# Tuning a minibinder against a DUF306 protein

The target was a DUF306 domain-containing protein from Flavobacteriales.

Target sequence: MKKLITLWLCIACISVWGQSDESDQLDYGFNGIWNSGNVSLDSLHTCLEVKNGTLASFKMILMLNNGAKVLQFNEAGKCFSDKALEALKTCSEGTQVMFSEVMQVQDNGGRSKVKGKSYIVVQ

Starting minibinder: QKLSAMQKQKIILEKIKEKFKDLKISKDIQENIDFLEELYDKYPYDPDEAMANFSKKLLENIYKILAKQ

Co-folded model of the target and the binder:
């Protein structure tokens, strides 16, 4: 009987710790899609969507024509440059888009790397 | 002592370059080879998964194109 009460108290403590850590992680989306996978570029957003922080910079890499051509764009902040937007507006279905070197602003003013994501353009 | 995904890919790229050393390579394919070499030099040890998967696909596409020549 007394062992069950102790187990309940331990469960409550675990829940409090886990909740605190998850609220501080930056996440980002590309054209409304928050997970790697397929993306439609209809109504192209001019910026990455960002939650739980501030995005300092990112690199976008396009694999065009089934790997025949690769384009790279280094962006400040969360928004695409005009050149990056032009490339996205004219890329075809099947283009692979990768986000890498995605950097968040930390509370101390430093920068840290956020996990990259990869998308395939679909209709 | 394990090789990273990027180190393994670099070894494969060097084998591809040796296999097709006498083939005339288009400017676009040479630019993609140069991109991969730069990527492998910059990120030899701890690539994020998205980068490693992207570079692997590009490496495979280069091989397929050259093998059809």
């Amino acid at each position: 009987m007394k062992k069950l009460i102790t187990l309940w108290l331990c469960i409550a403590c675990i829940s409090v710790w886990g909740q605190s850590d998850e609220s501080d992680q930056l996440d980002y989306g590309f054209n409304g899609i928050w997970n790697s996978g397929n993306v439609s570029l209809d109504s192209l957003h001019t910026c990455l969507e960002v939650k739980n922080g501030t995005l300092a910079s990112f690199k976008m890499i396009l694999m065009l024509n089934n790997g025949a051509k690769v384009l790279q764009f280094n962006e400040a902040g969360k928004c695409f440059s005009d050149k990056a937007l032009e490339a996205l507006k004219t890329c075809s279905e099947g283009t692979q888009v990768m986000f890498s070197e995605v950097m968040q602003v930390q509370d101390n003013g430093g920068r840290s790397k956020v996990k990259g994501k990869s998308y395939i353009v679909v209709q | 002592q394990k090789l990273s995904a990027m180190q393994k890919q670099k070894i494969i790229l060097e084998k591809i370059k040796e296999k097709f050393k006498d083939l005339k390579i288009s400017k676009d394919i040479q630019e993609n080879i140069d991109f991969l070499e730069e990527l492998y030099d910059k990120y030899p040890y701890d690539p994020d998964e998205a980068m490693a998967n992207f570079s692997k696909k590009l490496l495979e596409n280069i091989y397929k194109i050259l093998a059809k020549q």

All structures, and all verdicts on whether binding rose, fell or held, were computed rather than measured.

## 1. N32→D/A50→L

For this binder, N32→D/A50→L was predicted to hinder binding. N32 had hydrogen-bonded to the backbone of target G67 and A68, and A50 had rested against target K117 and S118. The mutant could not be placed reliably, but aspartate lacks asparagine's hydrogen-bond donor, and leucine may have fitted poorly. The starting sequence remained the working design.

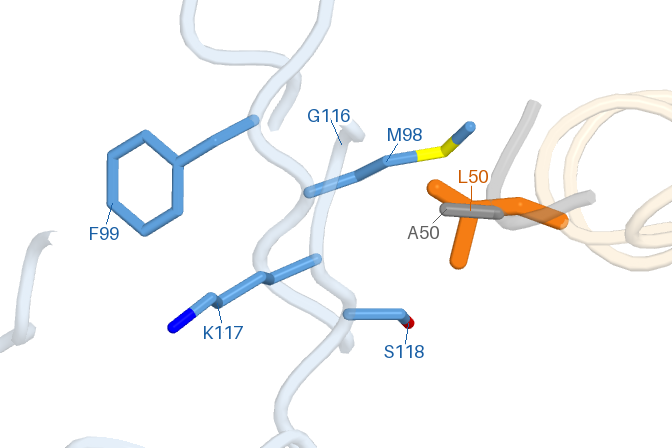
Binder A50→L near target M98, K117 and S118, with the old side chain gray, the new one orange and target residues blue. In every panel, a dashed line is a polar contact in that particular model; only those that persist from model to model count as bonds in the text.

## 2. F35→L/L58→V

Following F35→L/L58→V, predicted binding was reduced. F35 had covered target I61, V70 and Q72, while L58 had met target G67 and V70. No dependable complex emerged, though shrinking both side chains plausibly loosened the hydrophobic packing around target V70.

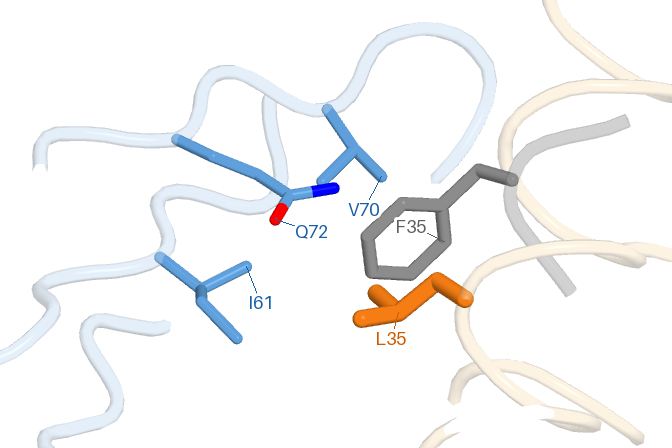
Binder F35→L beside target I61, V70 and Q72.

## 3. D48→N/E49→W/L58→Y

For D48→N/E49→W/L58→Y, the computed verdict was unfavorable. D48 had only grazed target G116, and E49 had no lasting contact. The mutant's position was uncertain, but a bulky, polar-tipped tyrosine may not have suited leucine's place against target G67 and V70.

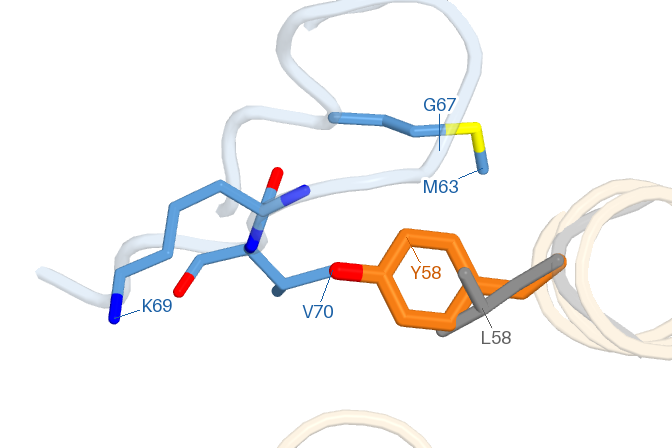
Binder L58→Y, overlaid on the earlier design's pose, near target M63, G67 and V70.

## 4. D28→V/K42→W

D28→V/K42→W hindered binding in the prediction. D28 had formed a salt bridge with target K69, and K42 with target E101. Neither replacement can pair charges, which may have outweighed any relief from removing a positive charge near target K59. The new contacts could not be established.

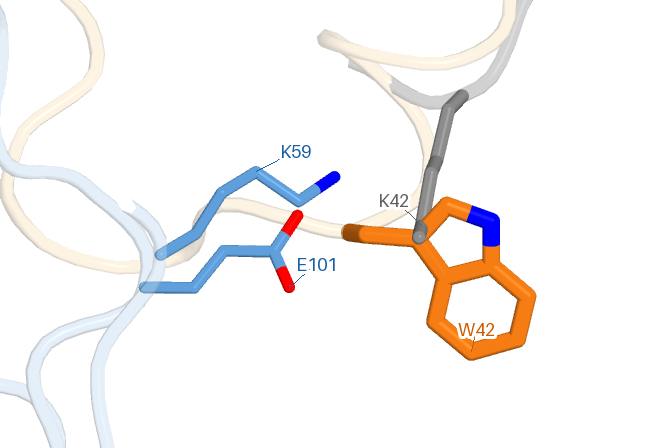
Binder K42→W, overlaid on the earlier design's pose, near target K59 and E101.

## 5. E49→Q/A50→N/M51→F

Following E49→Q/A50→N/M51→F, modelled binding was essentially unaltered. N50 traded alanine's contacts with target K117 and S118 for hydrogen bonds to target S36 and the G116 backbone. F51 kept methionine's contact with target M98 and also reached S100 and G116. Binder D48 gained a salt bridge to target K115, while position 49 stayed uninvolved. The new polar contacts may only have repaid the cost of displacing water, and the substitutions were not kept.

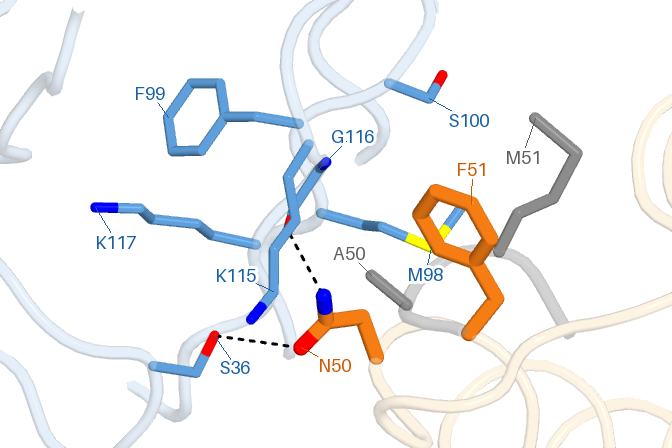
Binder A50→N/M51→F among target S36, M98, S100 and G116.

## 6. Y43→G/A50→E/N53→K

The predicted verdict on Y43→G/A50→E/N53→K was roughly neutral. Glycine gave up Y43's hydrogen bond to target E101, and E50 lay against target M98 and G116 instead of K117 and S118. Position 53 remained out of contact. Binder N32 picked up contact with target K69 and a hydrogen bond to the V70 backbone, perhaps offsetting the loss. The working design was unchanged.

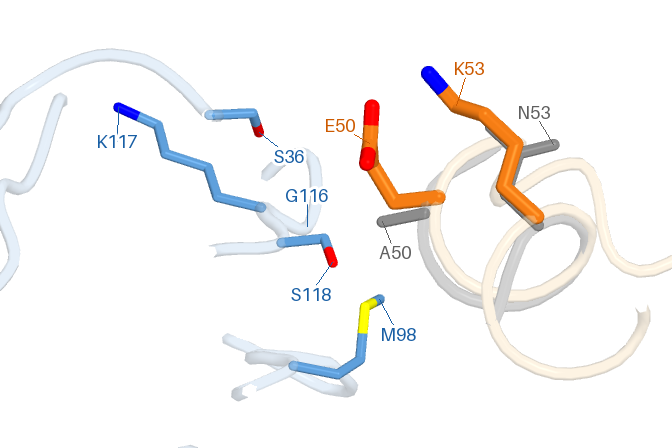
Binder A50→E/N53→K, shown with target M98, G116, K117 and S118.

## 7. D28→E/Y40→F/A50→E

For this binder, D28→E/Y40→F/A50→E was expected to hinder binding, and it gave no trustworthy complex. A50→E had appeared in a neutral mutant, and Y40 had no stable target contact. One possibility is that lengthening D28 upset its salt bridge to target K69, since preserving charge need not preserve geometry.

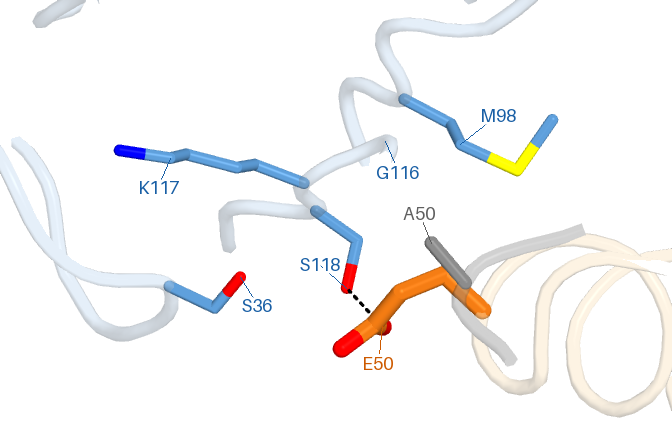
Binder A50→E near target S36, M98 and K117.

## 8. D48→K/K57→N

After D48→K/K57→N, computed binding was reduced, with no reliable placement on the target. K57 had leaned on target M63, a contact that the shorter asparagine might not reach. D48 had brushed target G116, and a lysine there may have been repelled by target K113 and K115.

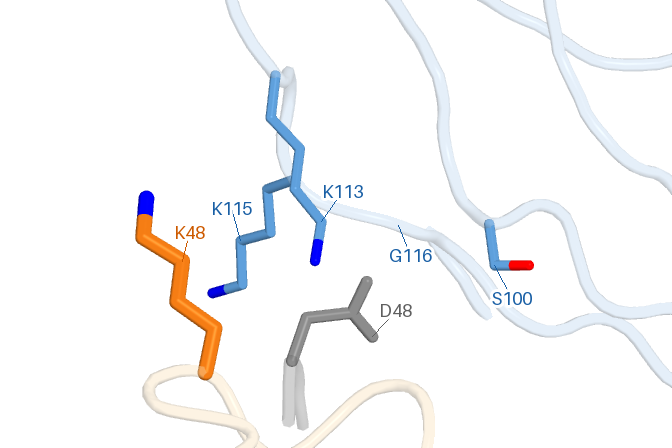
Binder D48→K, overlaid on the earlier design's pose, near target K113, K115 and G116.

## 9. D28→E/L39→P/A50→E

For D28→E/L39→P/A50→E, the modelled verdict was unfavorable, and the binding arrangement was unresolved. The glutamates again altered the positions facing target K69 and K117. L39 had made no consistent target contact, but proline interrupts backbone hydrogen bonding and could have distorted the binder's second helix. Mutant 7 had lost ground without it, so proline need not have been the cause.

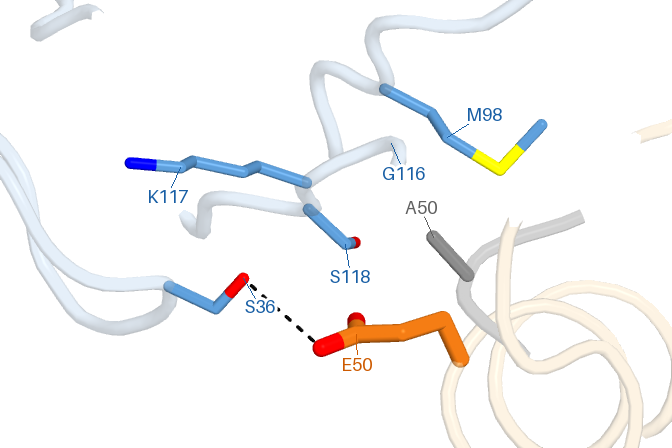
Binder A50→E alongside target M98, G116 and S118.

## 10. D48→Y/M51→L/L58→Q

D48→Y/M51→L/L58→Q was predicted to weaken binding. D48 had skimmed target G116, M51 had sat on target M98, and L58 had contacted target G67 and V70. Without a credible complex the cause remained open, though polar glutamine seemed a poor partner for that valine.

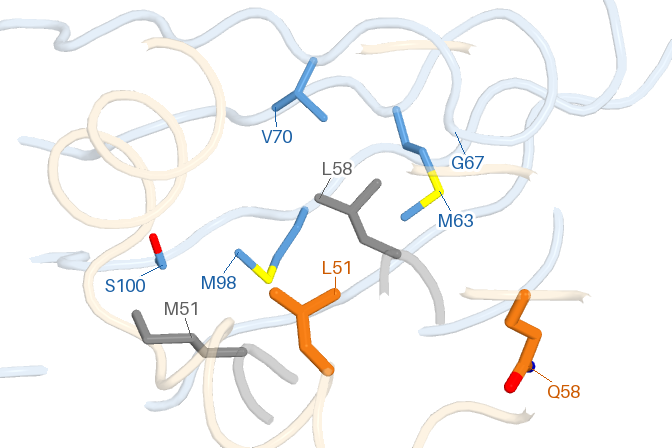
Binder M51→L/L58→Q, overlaid on the earlier design's pose, near target G67, V70 and M98.

## 11. E31→K/N32→G

Following E31→K/N32→G, predicted binding was greatly enhanced, and this mutant became the working design. E31's salt bridge to target K69 disappeared, as did binder D28's, and K31 found no regular partner. G32 only grazed target V70, giving up asparagine's hydrogen bonds to the target's G67 and A68 backbone. Binder I29 newly settled against target A68.

These contacts, mostly losses, did not explain the gain. Removing the side chain at position 32 may have let the helix sit more comfortably against the target loop, but neither substitution was tested alone.

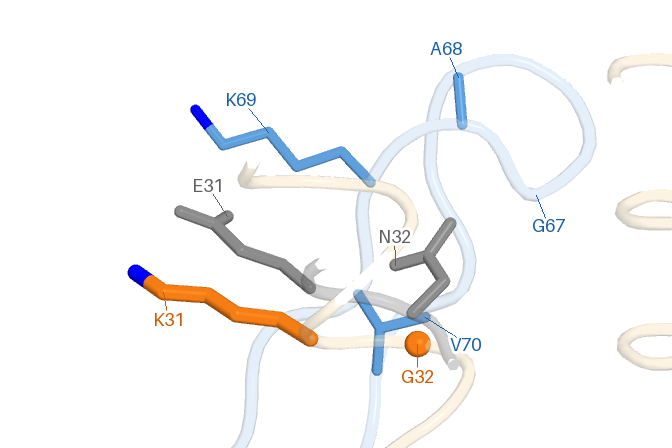
Binder E31→K/N32→G beside target G67, A68, K69 and V70.

## 12. I29→V/M51→I/N61→H

The computed verdict on I29→V/M51→I/N61→H was strongly unfavorable against the new working design. I29 had touched target A68, M51 had met target M98, and N61 had hydrogen-bonded to the backbone of target N66. The mutant's contacts were uncertain, but valine and isoleucine may have lacked the reach of the residues they replaced, and histidine may have missed the hydrogen bond.

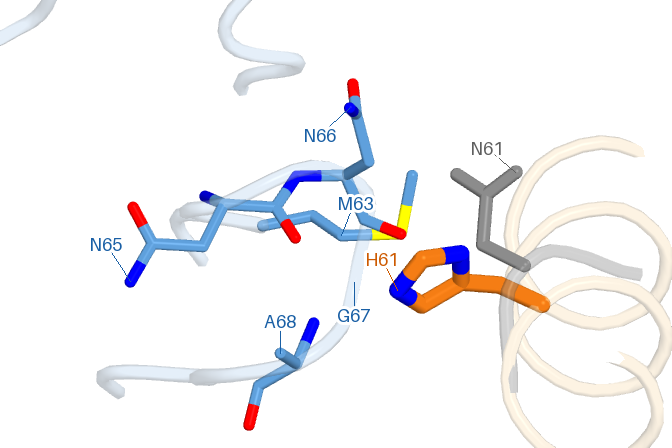
Binder N61→H near target N65, N66 and G67.

## 13. S26→A/D28→T/I65→K

For this binder, S26→A/D28→T/I65→K was predicted to hinder binding severely, leaving no convincing complex. S26 had no persistent target contact, whereas D28 had rested on target K69 and I65 on target A68. Removing an acid beside that lysine and putting a charge against that alanine could both have been costly.

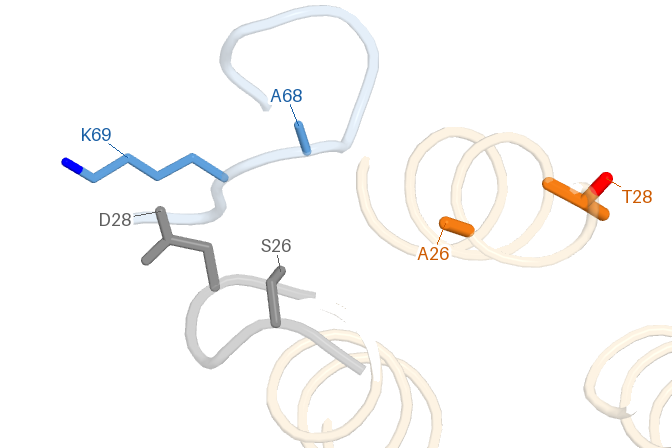
Binder S26→A/D28→T, overlaid on the earlier design's pose, with target A68 and K69.

## 14. G32→S/E38→D/A52→I

Following G32→S/E38→D/A52→I, modelled binding was enhanced, and all three substitutions entered the working design. Where glycine had just brushed target V70, S32 hydrogen-bonded to the backbone of target G67. Binder F35 also regained its packing against target V70. Serine may have offered a hydrogen-bond donor small enough for a tight spot. Positions 38 and 52 had no sustained target contact before or after, though they could have contributed through the binder's fold.

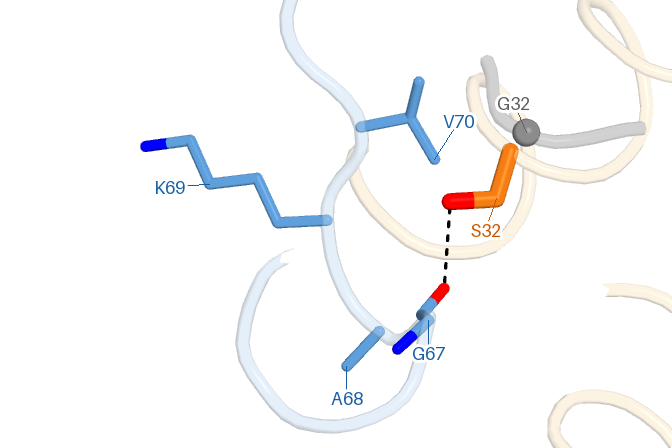
Binder G32→S next to target G67, A68 and V70.

## 15. F35→Y/F54→Y/K57→A

For F35→Y/F54→Y/K57→A, the predicted verdict was strongly unfavorable. Y35 retained phenylalanine's contacts with target I61, V70 and Q72. Y54 likewise stayed on target I61, M63, Q96 and M98, even adding a hydrogen bond to the M63 backbone. However, A57 scarcely reached target M63 and Q96, where lysine had packed. Binder K42 also lost its salt bridge to target E101 and sat near the like-charged target K59. Those losses, or the cost of burying hydroxyls on a largely nonpolar surface, may explain the drop.

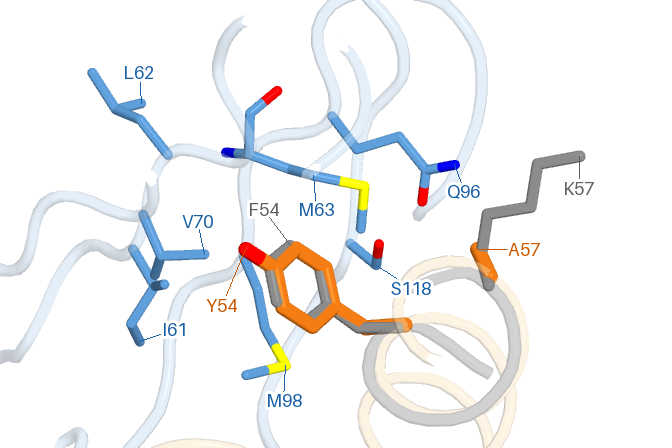
Binder F54→Y/K57→A near target I61, M63, Q96 and M98.

## 16. S32→N/D48→E/A50→E

S32→N/D48→E/A50→E greatly hindered computed binding, and no reliable arrangement emerged. S32 had bonded to the target's G67 backbone, and A50 had touched target K117. D48 by now lay against target K115 and G116, hydrogen-bonding to the latter's backbone. Each replacement was larger and may have disturbed a close fit.

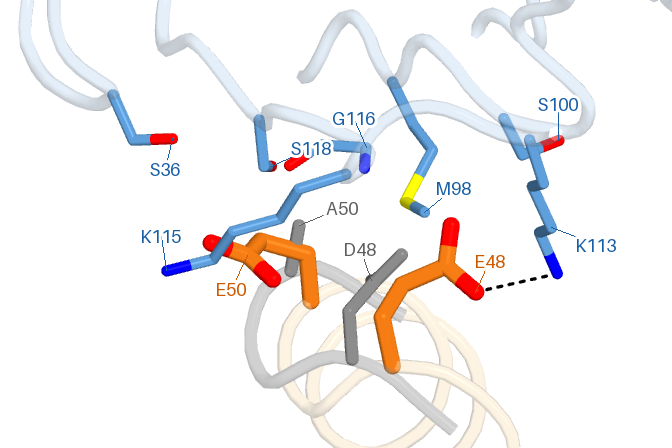
Binder D48→E/A50→E near target M98, K115 and G116.

## 17. S32→V/A50→M/L58→E

After S32→V/A50→M/L58→E, predicted binding was sharply reduced. Valine could not supply serine's hydrogen bond to target G67, and methionine added bulk where A50 had met target K117. Glutamate brought a charge to leucine's nonpolar seat on target M63, G67 and V70. Any of these might have mattered, but the complex was too uncertain to tell.

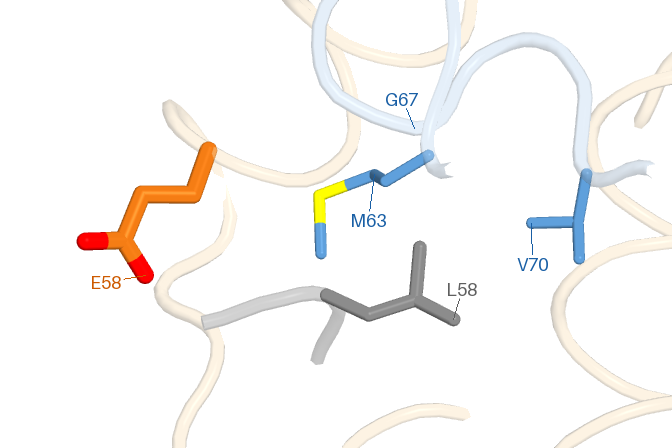
Binder L58→E, overlaid on the earlier design's pose, near target M63, G67 and V70.

## 18. F54→W/N61→M

The modelled verdict on F54→W/N61→M was strongly unfavorable. W54 kept phenylalanine's contacts with target I61, M63, Q96 and M98, adding V70 and a hydrogen bond to the Q96 backbone. Binder M61 still touched target N66 but lost asparagine's hydrogen bond to its backbone. That loss, or strain from fitting the larger ring, may have outweighed the added contacts.

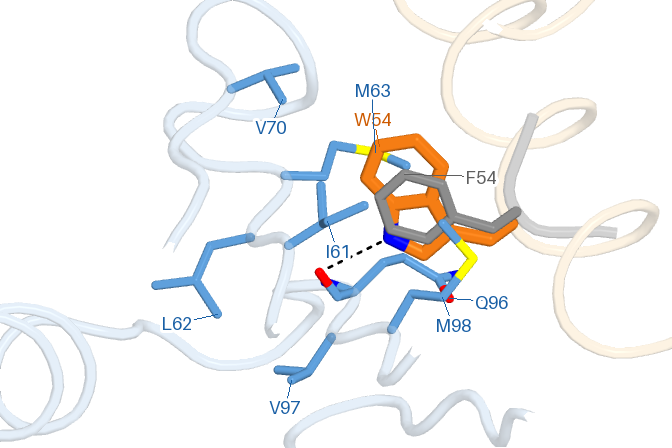
Binder F54→W among target I61, M63, V70, Q96 and M98.

## What this target wants from a binder

The best design was mutant 14, carrying E31→K/N32→S/E38→D/A52→I relative to the start. It was predicted to bind far better than the starting minibinder, with a confidently modelled interface.

Final sequence: QKLSAMQKQKIILEKIKEKFKDLKISKDIQKSIDFLEDLYDKYPYDPDEAMINFSKKLLENIYKILAKQ

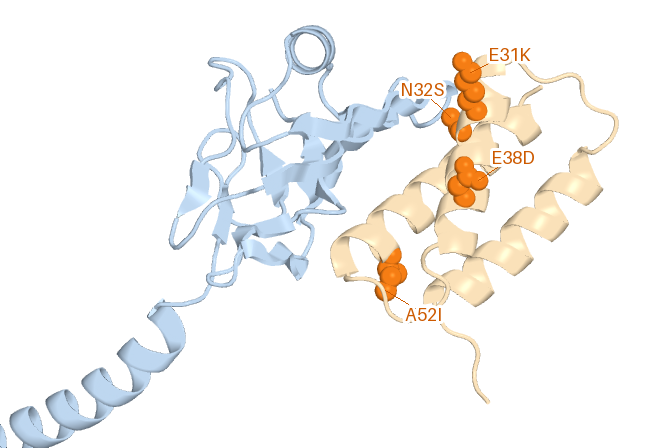
The final complex, with the target pale blue, the binder pale orange and side chains that differ from the start as orange spheres.

The predictions favored a hydrophobic center laid across the target's strands. Binder F35 covered target I61, V70 and Q72, and binder F54 covered target I61, M63, Q96 and M98. Beside them, binder L58 met target M63, G67 and V70, and binder M51 met target M98. The long side chain of binder K57 extended this surface over target M63 and Q96, while binder I65 rested on target A68.

At the target's loops, the predictions favored compact polar side chains that bond to backbone: binder S32 to target G67, binder N61 to target N66, and binder D48 to target G116. Both improvements put glycine or serine at binder position 32, with lysine at 31. At the edges, binder K42 and Y43 paired with target E101 and binder D28 lay against target K69, although salt bridges to K69 proved dispensable.

The predictions disfavored mutants that replaced binder L58 or D28, enlarged F54, shortened K57, or gave up the backbone-binding residues for bulkier ones. Since substitutions always came in groups, these are patterns rather than isolated effects. Overall, the computed results favored keeping the hydrophobic center intact and position 32 small, and extra contacts alone were no assurance of a gain.